# A nanobody against lambda gpK, change by change

Our starting design is a nanobody that lays its CDR3 loop along a strand of the target, the virus tail fibre assembly protein lambda gpK, with CDR1 and the framework touching alongside. All the structures and binding outcomes here are computational predictions, not experimental measurements.

The target: MATKTTGAELKAFYNDDQYWRKTPDSGSDDVWHEDLVLVVNGAEVDDHFSIEDDLKNDDQVTIVDGFVTSNIAGFKEVSFESFFKAWRKKQNTAYLSVSVPKEKLEAVRAAIIAAGGSVA

The starting nanobody: QVQLQESGGGLVQPGGSLRLSCAASGSLFGRLNFGWYRQPPGKQREWVATILSDGTTYYADSVKGRFAISRDNAKNTVYLQMNDLKPEDTAVYYCNARYLRWRSWGQGTQVTVSS

This is the structural model for those sequences.
């Protein structure tokens, strides 16, 4: 079930400060990963490998292992792979807030669904 | 991955001092930021202090003026000097290495402040 990606996509994920809930280096609660195992162009990378510094945009990457956790209350620990796939799904999704008259709500919901969207 | 080993914990009376050490293995020591965190009994792990690769330090308000973090790049070691210890400082203390979004943790060392 290993997830495949490119260096470009993995770097975009890794640099999405909002998704990682960026925190200052002063050590406040943040989201982070541990125990990451990547295969890059068919070879498992070692302890010196840096996604930011060593990964090329065209590299073929497989996410093999790792987990993401946080001290934020209520944060559920997830695999690095799952955290990445959730991010990837969000990149393919646009979100809107809309205001509609109450009498047109069902028509607008139906139009969104017919166009391939989802409504809560 | 960087391997971290804490030492220097123990039992101390209120007002006493301890120095924790964190030995780091691996070739990237000078590029890493390090921190000390602690987990009091029955509570979540909390941040104590950070030292950046350039030597800049930061402290939680609860320990400012009592604790000092330092690093010795020649010995690949990070220290936490803890002075004027109080019962609320009782916790397992963890050393943490950080580069961008990844972290690595030591196994922890117990500090107990009790009369």
């Amino acid at each position: 079930m290993a997830t495949k990606t490119t260096g470009a996509e993995l770097k975009a994920f890794y640099n999405d400060d909002q998704y990682w809930r960026k925190t200052p280096d002063s050590g406040s609660d943040d989201v982070w990963h541990e125990d990451l195992v990547l295969v890059v162009n068919g070879a498992e990378v070692d302890d010196h490998f840096s996604i930011e510094d060593d990964l090329k945009n065209d590299d073929q990457v497989t996410i093999v292992d790792g987990f993401v956790t946080s001290n934020i209350a209520g944060f559920k620990e997830v695999s690095f792979e799952s955290f990445f796939k959730a991010w990837r799904k969000k990149q393919n999704t646009a979100y809107l807030s809309v205001s509609v008259p109450k009498e047109k709500l069902e028509a607008v919901r139906a139009a969104i669904i017919a166009a391939g969207g989802s409504v809560a | 991955q960087v391997q971290l080993q804490e030492s220097g914990g123990g039992l101390v009376q209120p007002g006493g001092s301890l120095r924790l050490s964190c030995a780091a293995s691996g070739s990237l020591f000078g590029r890493l930021n390090f921190g000390w965190y602690r987990q009091p009994p029955g509570k979540q792990r909390e941040w104590v202090a950070t030292i950046l690769s350039d030597g800049t330090t930061y402290y939680a308000d609860s320990v400012k003026g009592r604790f000092a973090i330092s690093r010795d790049n020649a010995k690949n070691t990070v220290y936490l000097q803890m002075n004027d210890l109080k019962p609320e400082d009782t916790a397992v203390y963890y050393c943490n290495a950080r580069y961008l979004r990844w972290r690595s943790w030591g196994q922890g060392t117990q500090v107990t402040v009790s009369s």

Numbering runs sequentially along each chain, without an antibody scheme. CDR3 pairs backbone to backbone with target H33, on the strand from W32 to E34, and reaches target Y14, D17 and W20 in a helical region. CDR1 meets target H48 and D53. The starting design is our current lead, and each candidate is made from and compared with the lead of the moment.

## R101->Y

In CDR3, R101 rests against target Y14 and W20, forms a salt bridge with D17, and hydrogen-bonds to Y14 and H33. With tyrosine here, the candidate is inferior by the score. The model cannot place it reliably. A ring might suit the aromatic neighbours, but probably cannot replace the charge pairing.

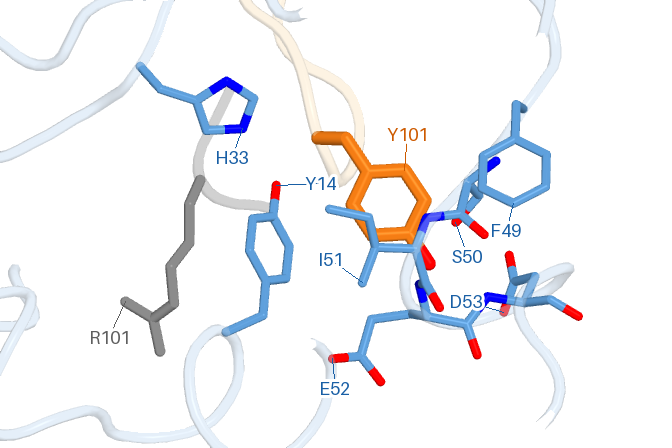
R101->Y is overlaid on the earlier pose near target Y14 and H33, with the old side chain gray, the new one orange and target residues blue. Only one of the repeated predictions is pictured each time, with dashes for its possible hydrogen bonds; the text goes by what most predictions agree on, which may be fewer bonds.

## S27->P and T50->K

S27 in CDR1 hydrogen-bonds to target H48, while T50 in CDR2 only grazes target S26 and G27. The pair is inferior by the score, and its placement is uncertain. Proline removes a hydroxyl and lysine adds bulk; either could be responsible.

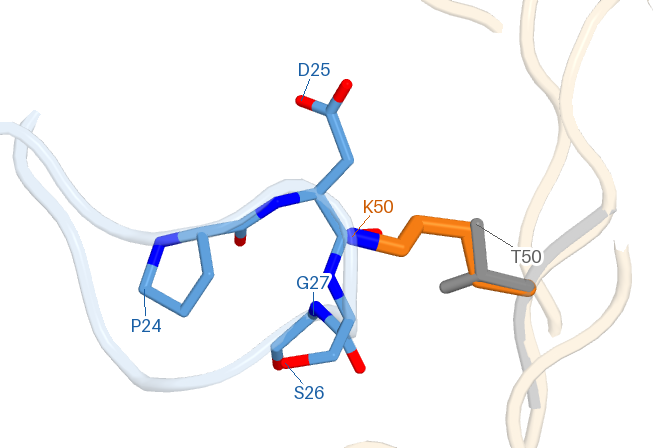
T50->K is overlaid on the earlier pose beside target D25, S26 and G27.

## R98->F and R101->V

Within CDR3, R98 has no consistent partner, while R101 holds target Y14, D17 and W20. By the score, this candidate is inferior. No dependable pose emerges, and with two arginines gone we cannot divide the blame.

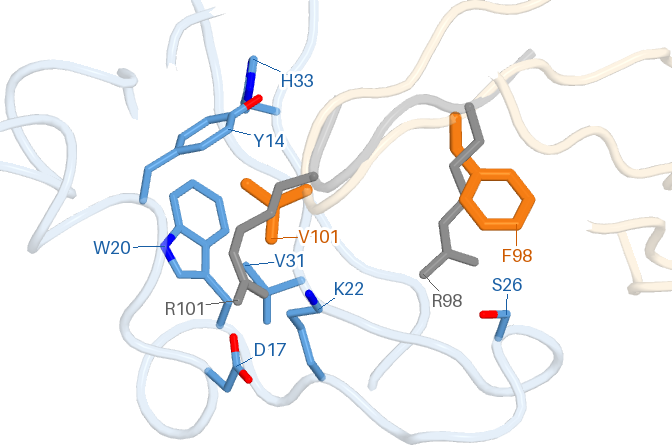
R98->F and R101->V appear with target Y14, D17, W20 and H33.

## R101->V

Now valine alone replaces the arginine that pairs with target D17. This too is inferior by the score, with no settled pose, so the change at 101 is enough to do harm. Valine presumably lacks both the reach and the charge.

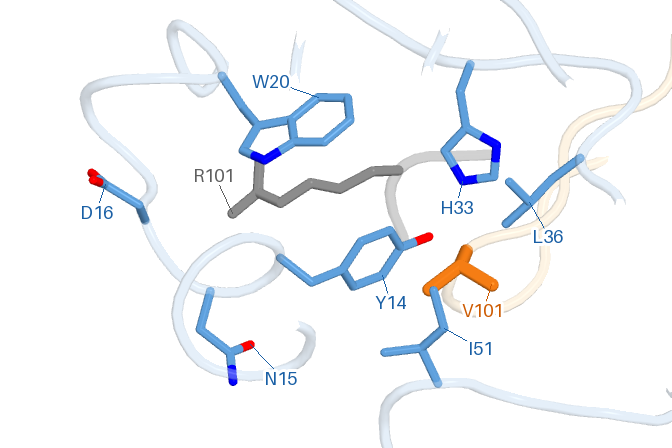
R101->V is overlaid on the earlier pose near target Y14, W20 and H33.

## Y99->N and W102->S

Two CDR3 aromatics become small and polar. Y99 lies against target S50 and hydrogen-bonds to D53; W102 leans on target H33. The candidate is superior by the score and becomes the current lead.

N99 now touches target E52, and S102 still meets H33. The binder's R31 adds a salt bridge to target D54, while its L100 gains contact with N15 and a backbone hydrogen bond to E52. Less bulk may let the loop settle, though neither change is isolated.

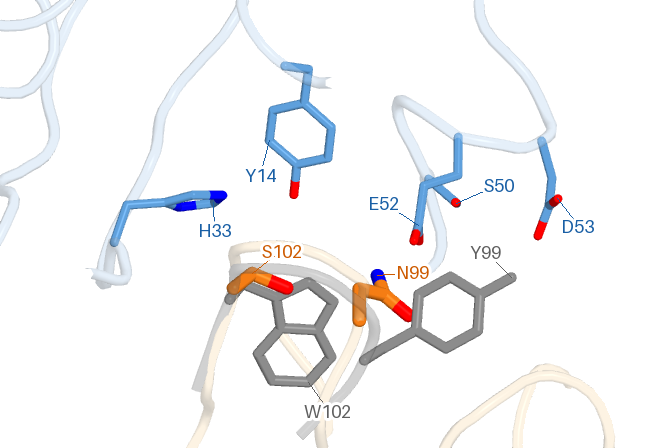
Y99->N and W102->S are shown with target H33, S50, E52 and D53.

## R98->T

In the current lead, R98 hydrogen-bonds to the backbone of target G27. Threonine proves inferior by the score. It finds no lasting partner, and the binder's N99 and L100 lose their newly gained contacts. Arginine's long reach may steady this stretch of CDR3.

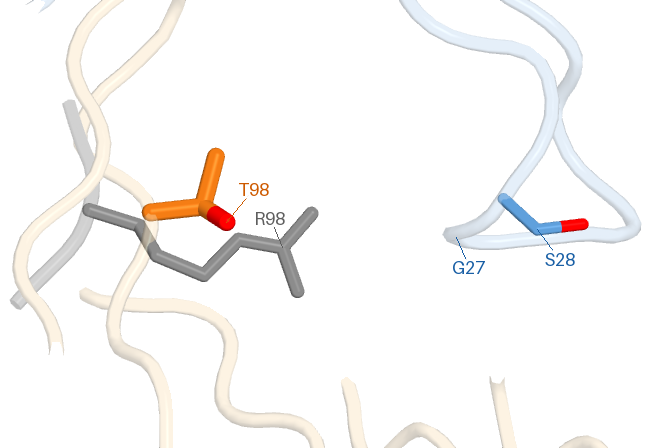
R98->T is drawn beside target G27 and S28.

## R31->A and R98->T

R31 in CDR1 forms salt bridges with target D53 and D54, and R98 reaches target G27. The score rates this pair inferior. Neither replacement keeps a steady contact, and the same neighbouring CDR3 contacts disappear. Losing salt bridges plausibly hurts, but R98->T is already harmful alone.

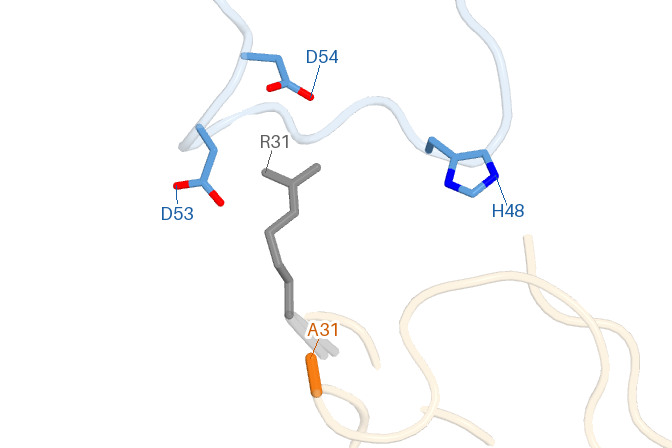
R31->A is shown near target H48, D53 and D54.

## L100->G and S102->Q

The binder's L100 lies against target Y14, N15 and E52, and its S102 touches H33. This combination is far inferior by the score. The model finds no convincing pose, leaving no contacts to tell us which change matters.

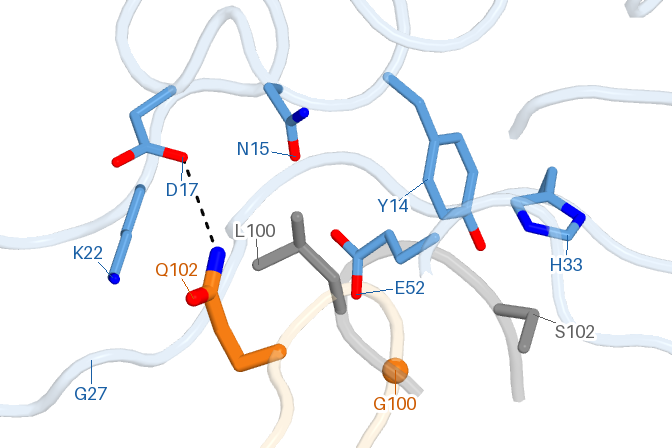
L100->G and S102->Q appear with target Y14, N15, H33 and E52.

## N99->S and L100->K

The binder's N99 and L100 both touch target E52, and L100 also meets Y14 and N15. The result is inferior by the score. S99 only brushes the target. K100 hydrogen-bonds to target N15 and keeps the backbone bond to E52, but forms no salt bridge, and the binder's R101 loses packing against D17. Polar contact may be poor compensation for leucine's packing.

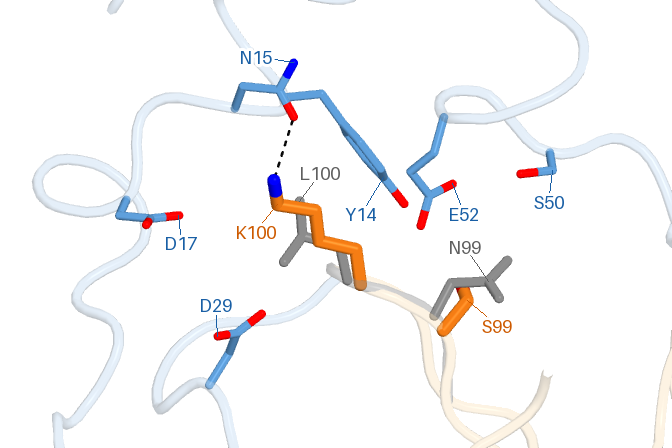
N99->S and L100->K are shown with target Y14, N15, D17 and E52.

## R98->K and S102->N

R98 bonds to target G27, and S102 rests on target H33. By the score, these conservative changes are inferior. N102 retains H33, but K98 has no stable contact, and the binder's L100 leaves target N15. Charge alone may not substitute for arginine's hydrogen-bonding head, although the second change clouds that inference.

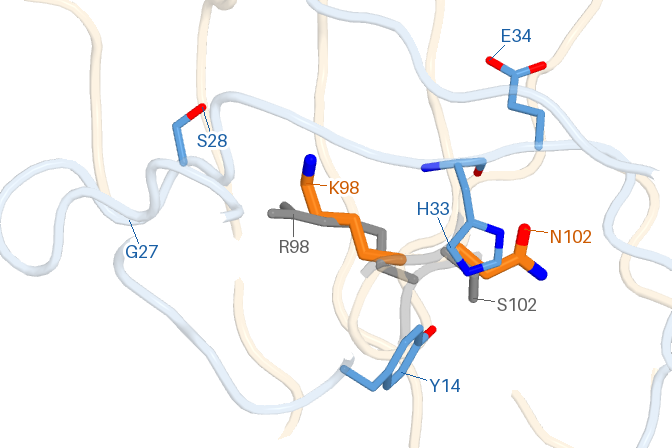
R98->K and S102->N are drawn near target G27, S28 and H33.

## R103->Y

R103 in CDR3 lies on target W32 and pairs its backbone with H33. Tyrosine is superior by the score, and we carry it forward in the current lead.

Both contacts survive. The binder's W105 now also meets target W32, and its Y58 meets D25, although R31 loses D54, N99 loses E52 and L100 loses N15. An aromatic ring likely makes a better partner for the target's tryptophan.

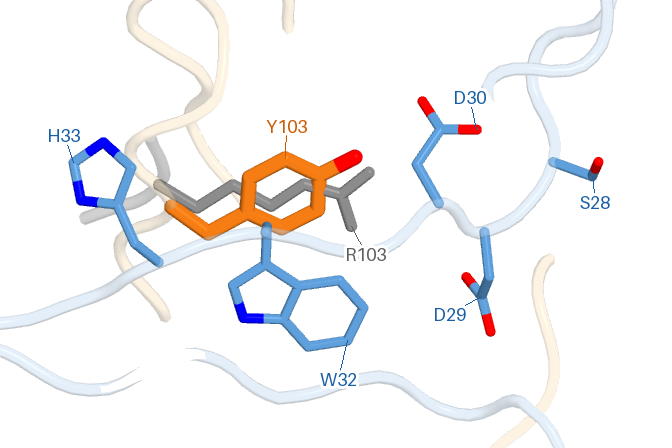
R103->Y is shown with target D29, D30, W32 and H33.

## L100->K and Y103->E

L100 touches target Y14 and E52, while Y103 covers target W32 and bonds to H33. This candidate is far inferior by the score. The pose shifts: K100 takes over the site at target Y14 and W20, the binder's R101 loses its D17 salt bridge, and E103 bonds to target N71. A second positive side chain may compete for arginine's place, while glutamate gives up the aromatic packing.

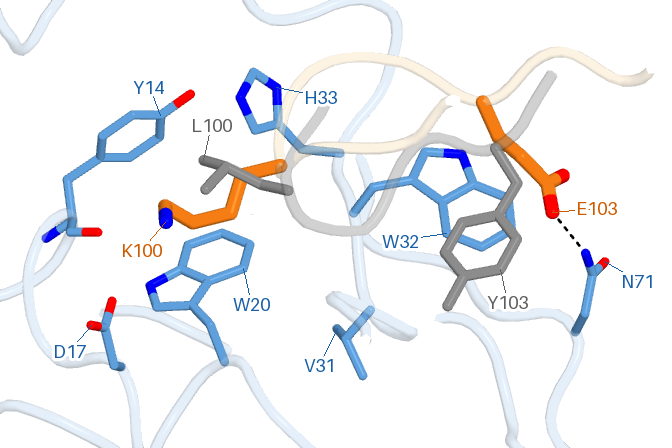
L100->K and Y103->E appear near target Y14, W20, W32 and N71, with the old binder overlaid on the new pose.

## Y58->R

In CDR2, Y58 rests against target D25. Arginine here is inferior by the score. It merely skims target D25 and G27, and new framework contacts with N71 and S26 do not compensate. A nearby acid evidently does not guarantee a salt bridge.

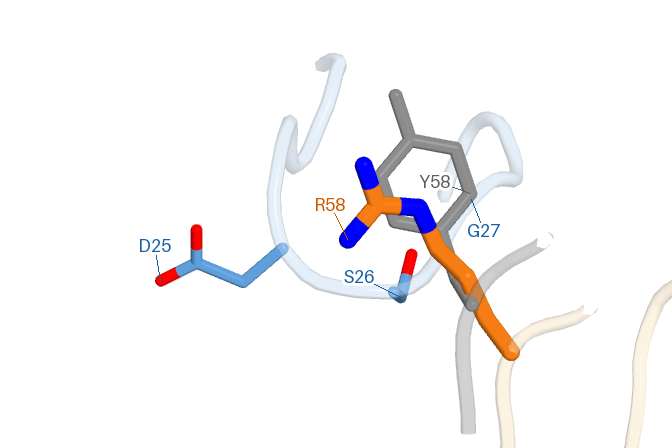
Y58->R is drawn beside target D25, S26 and G27.

## S102->T

We add one methyl group to S102, which touches target H33. The score finds the candidate far inferior, and the model no longer places it with confidence. Branching next to the backbone may disturb the pairing with the target strand, but no contacts confirm this.

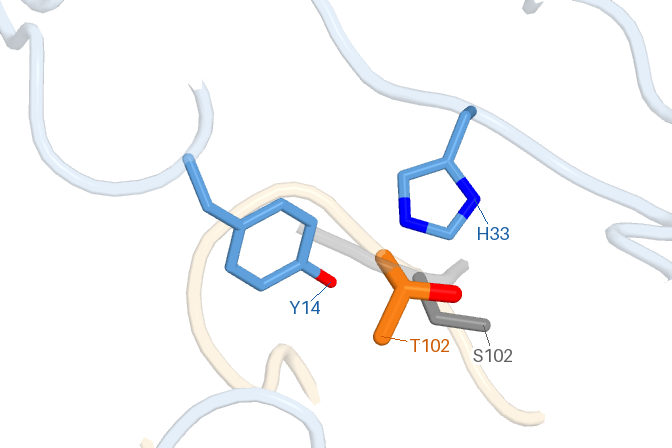
S102->T is shown with target Y14 and H33.

## L100->G and S102->D

L100 sits against target Y14 and E52, and S102 against H33. This pair is far superior by the score and becomes the current lead.

G100 hardly touches the target, but D102 adds a backbone hydrogen bond to target H33. The binder's R31 regains D54, its framework Y37 bonds to S28, and its N99 bonds to the backbone of F49, while Y58 leaves D25. Glycine's flexibility may let the loop reseat. Yet glycine fared badly alongside Q102, before Y103 arrived, so the credit belongs to the combination.

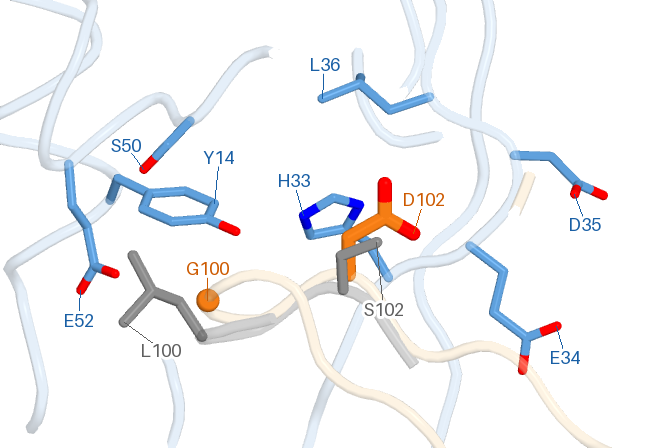
L100->G and S102->D appear with target Y14, H33, E34 and E52.

## D102->L

D102 touches target H33 and bonds to it through the backbone. Leucine comes out about level by the score, so the current lead keeps aspartate. L102 retains those contacts, adds a backbone bond to target Y14, and touches E34. The negative charge seems dispensable, and backbone geometry may matter more.

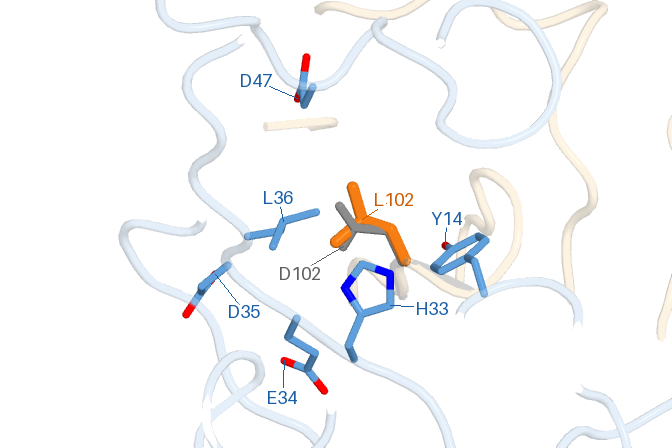
D102->L is shown with target Y14, H33 and E34.

## R98->S and Y103->V

R98 bonds to target G27. Y103 now hydrogen-bonds to target D29, besides meeting W32 and H33. By the score, the pair is far inferior. S98 bonds to target D29 instead, and V103 keeps only W32 and H33. The contacts recently gained by the binder's R31, Y37 and N99 vanish. Both shorter side chains probably loosen the hold on the target's loop.

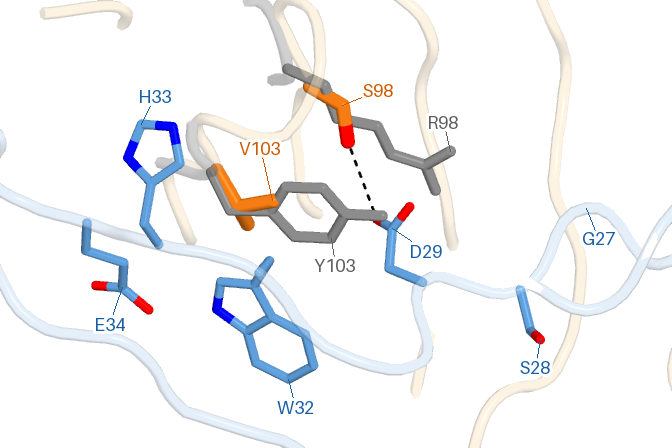
R98->S and Y103->V are drawn with target G27, D29, W32 and H33.

## L28->R and R101->S

L28 in CDR1 leans on target H48, and R101 engages target Y14, D17 and W20. The candidate is far inferior by the score, without a trustworthy pose. That fits the other replacements of R101, though L28->R may contribute.

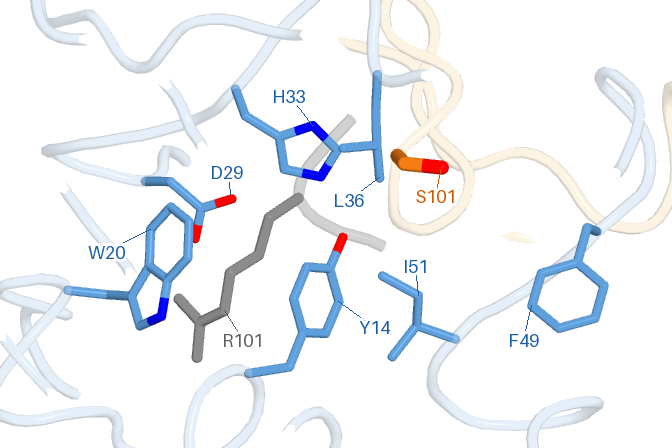
R101->S is overlaid on the earlier pose near target Y14, W20 and H33.

## What this target wants

Relative to the start, the best design carries Y99->N, L100->G, W102->D (by way of serine) and R103->Y. It is far superior to the start by the score, and its predicted interface is confident.

Its sequence: QVQLQESGGGLVQPGGSLRLSCAASGSLFGRLNFGWYRQPPGKQREWVATILSDGTTYYADSVKGRFAISRDNAKNTVYLQMNDLKPEDTAVYYCNARNGRDYSWGQGTQVTVSS

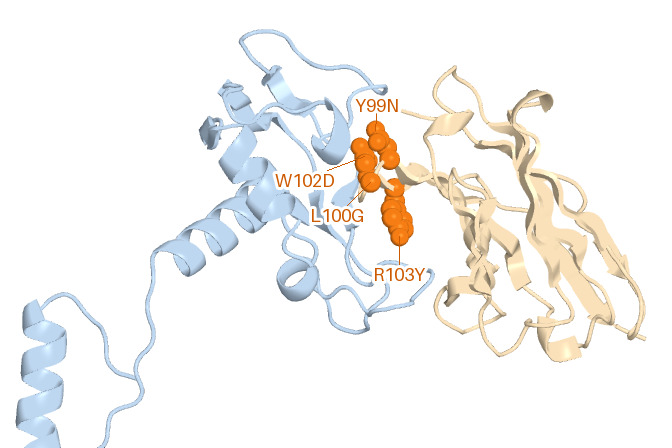
The whole final complex shows the target in pale blue and the binder in pale orange, with side chains that differ from the start as orange spheres.

The predictions favor a CDR3 whose backbone pairs with target H33, held by three side chains. They favor arginine at 101, lying against target Y14 and W20 and pairing with D17. They favor tyrosine at 103, covering target W32 and bonding to D29. And they favor arginine at 98, reaching the backbone of target G27.

Between these, the preferred combination is N99, G100 and either aspartate or leucine at 102. Around them, the binder keeps R31 against target D53 and D54, S27 and L28 against H48, and Y58 beside G27, though only Y58 is tested alone.

The predictions disfavor replacing R98 or R101, and placing threonine at 102 or arginine at 58. Lysine at 100 and glutamate or valine at 103 also fare poorly, but only in paired changes. Although this surface is acidic, added positive charge never improves predicted binding here; what seems to count is a side chain that reaches its partner while leaving the backbone pairing intact.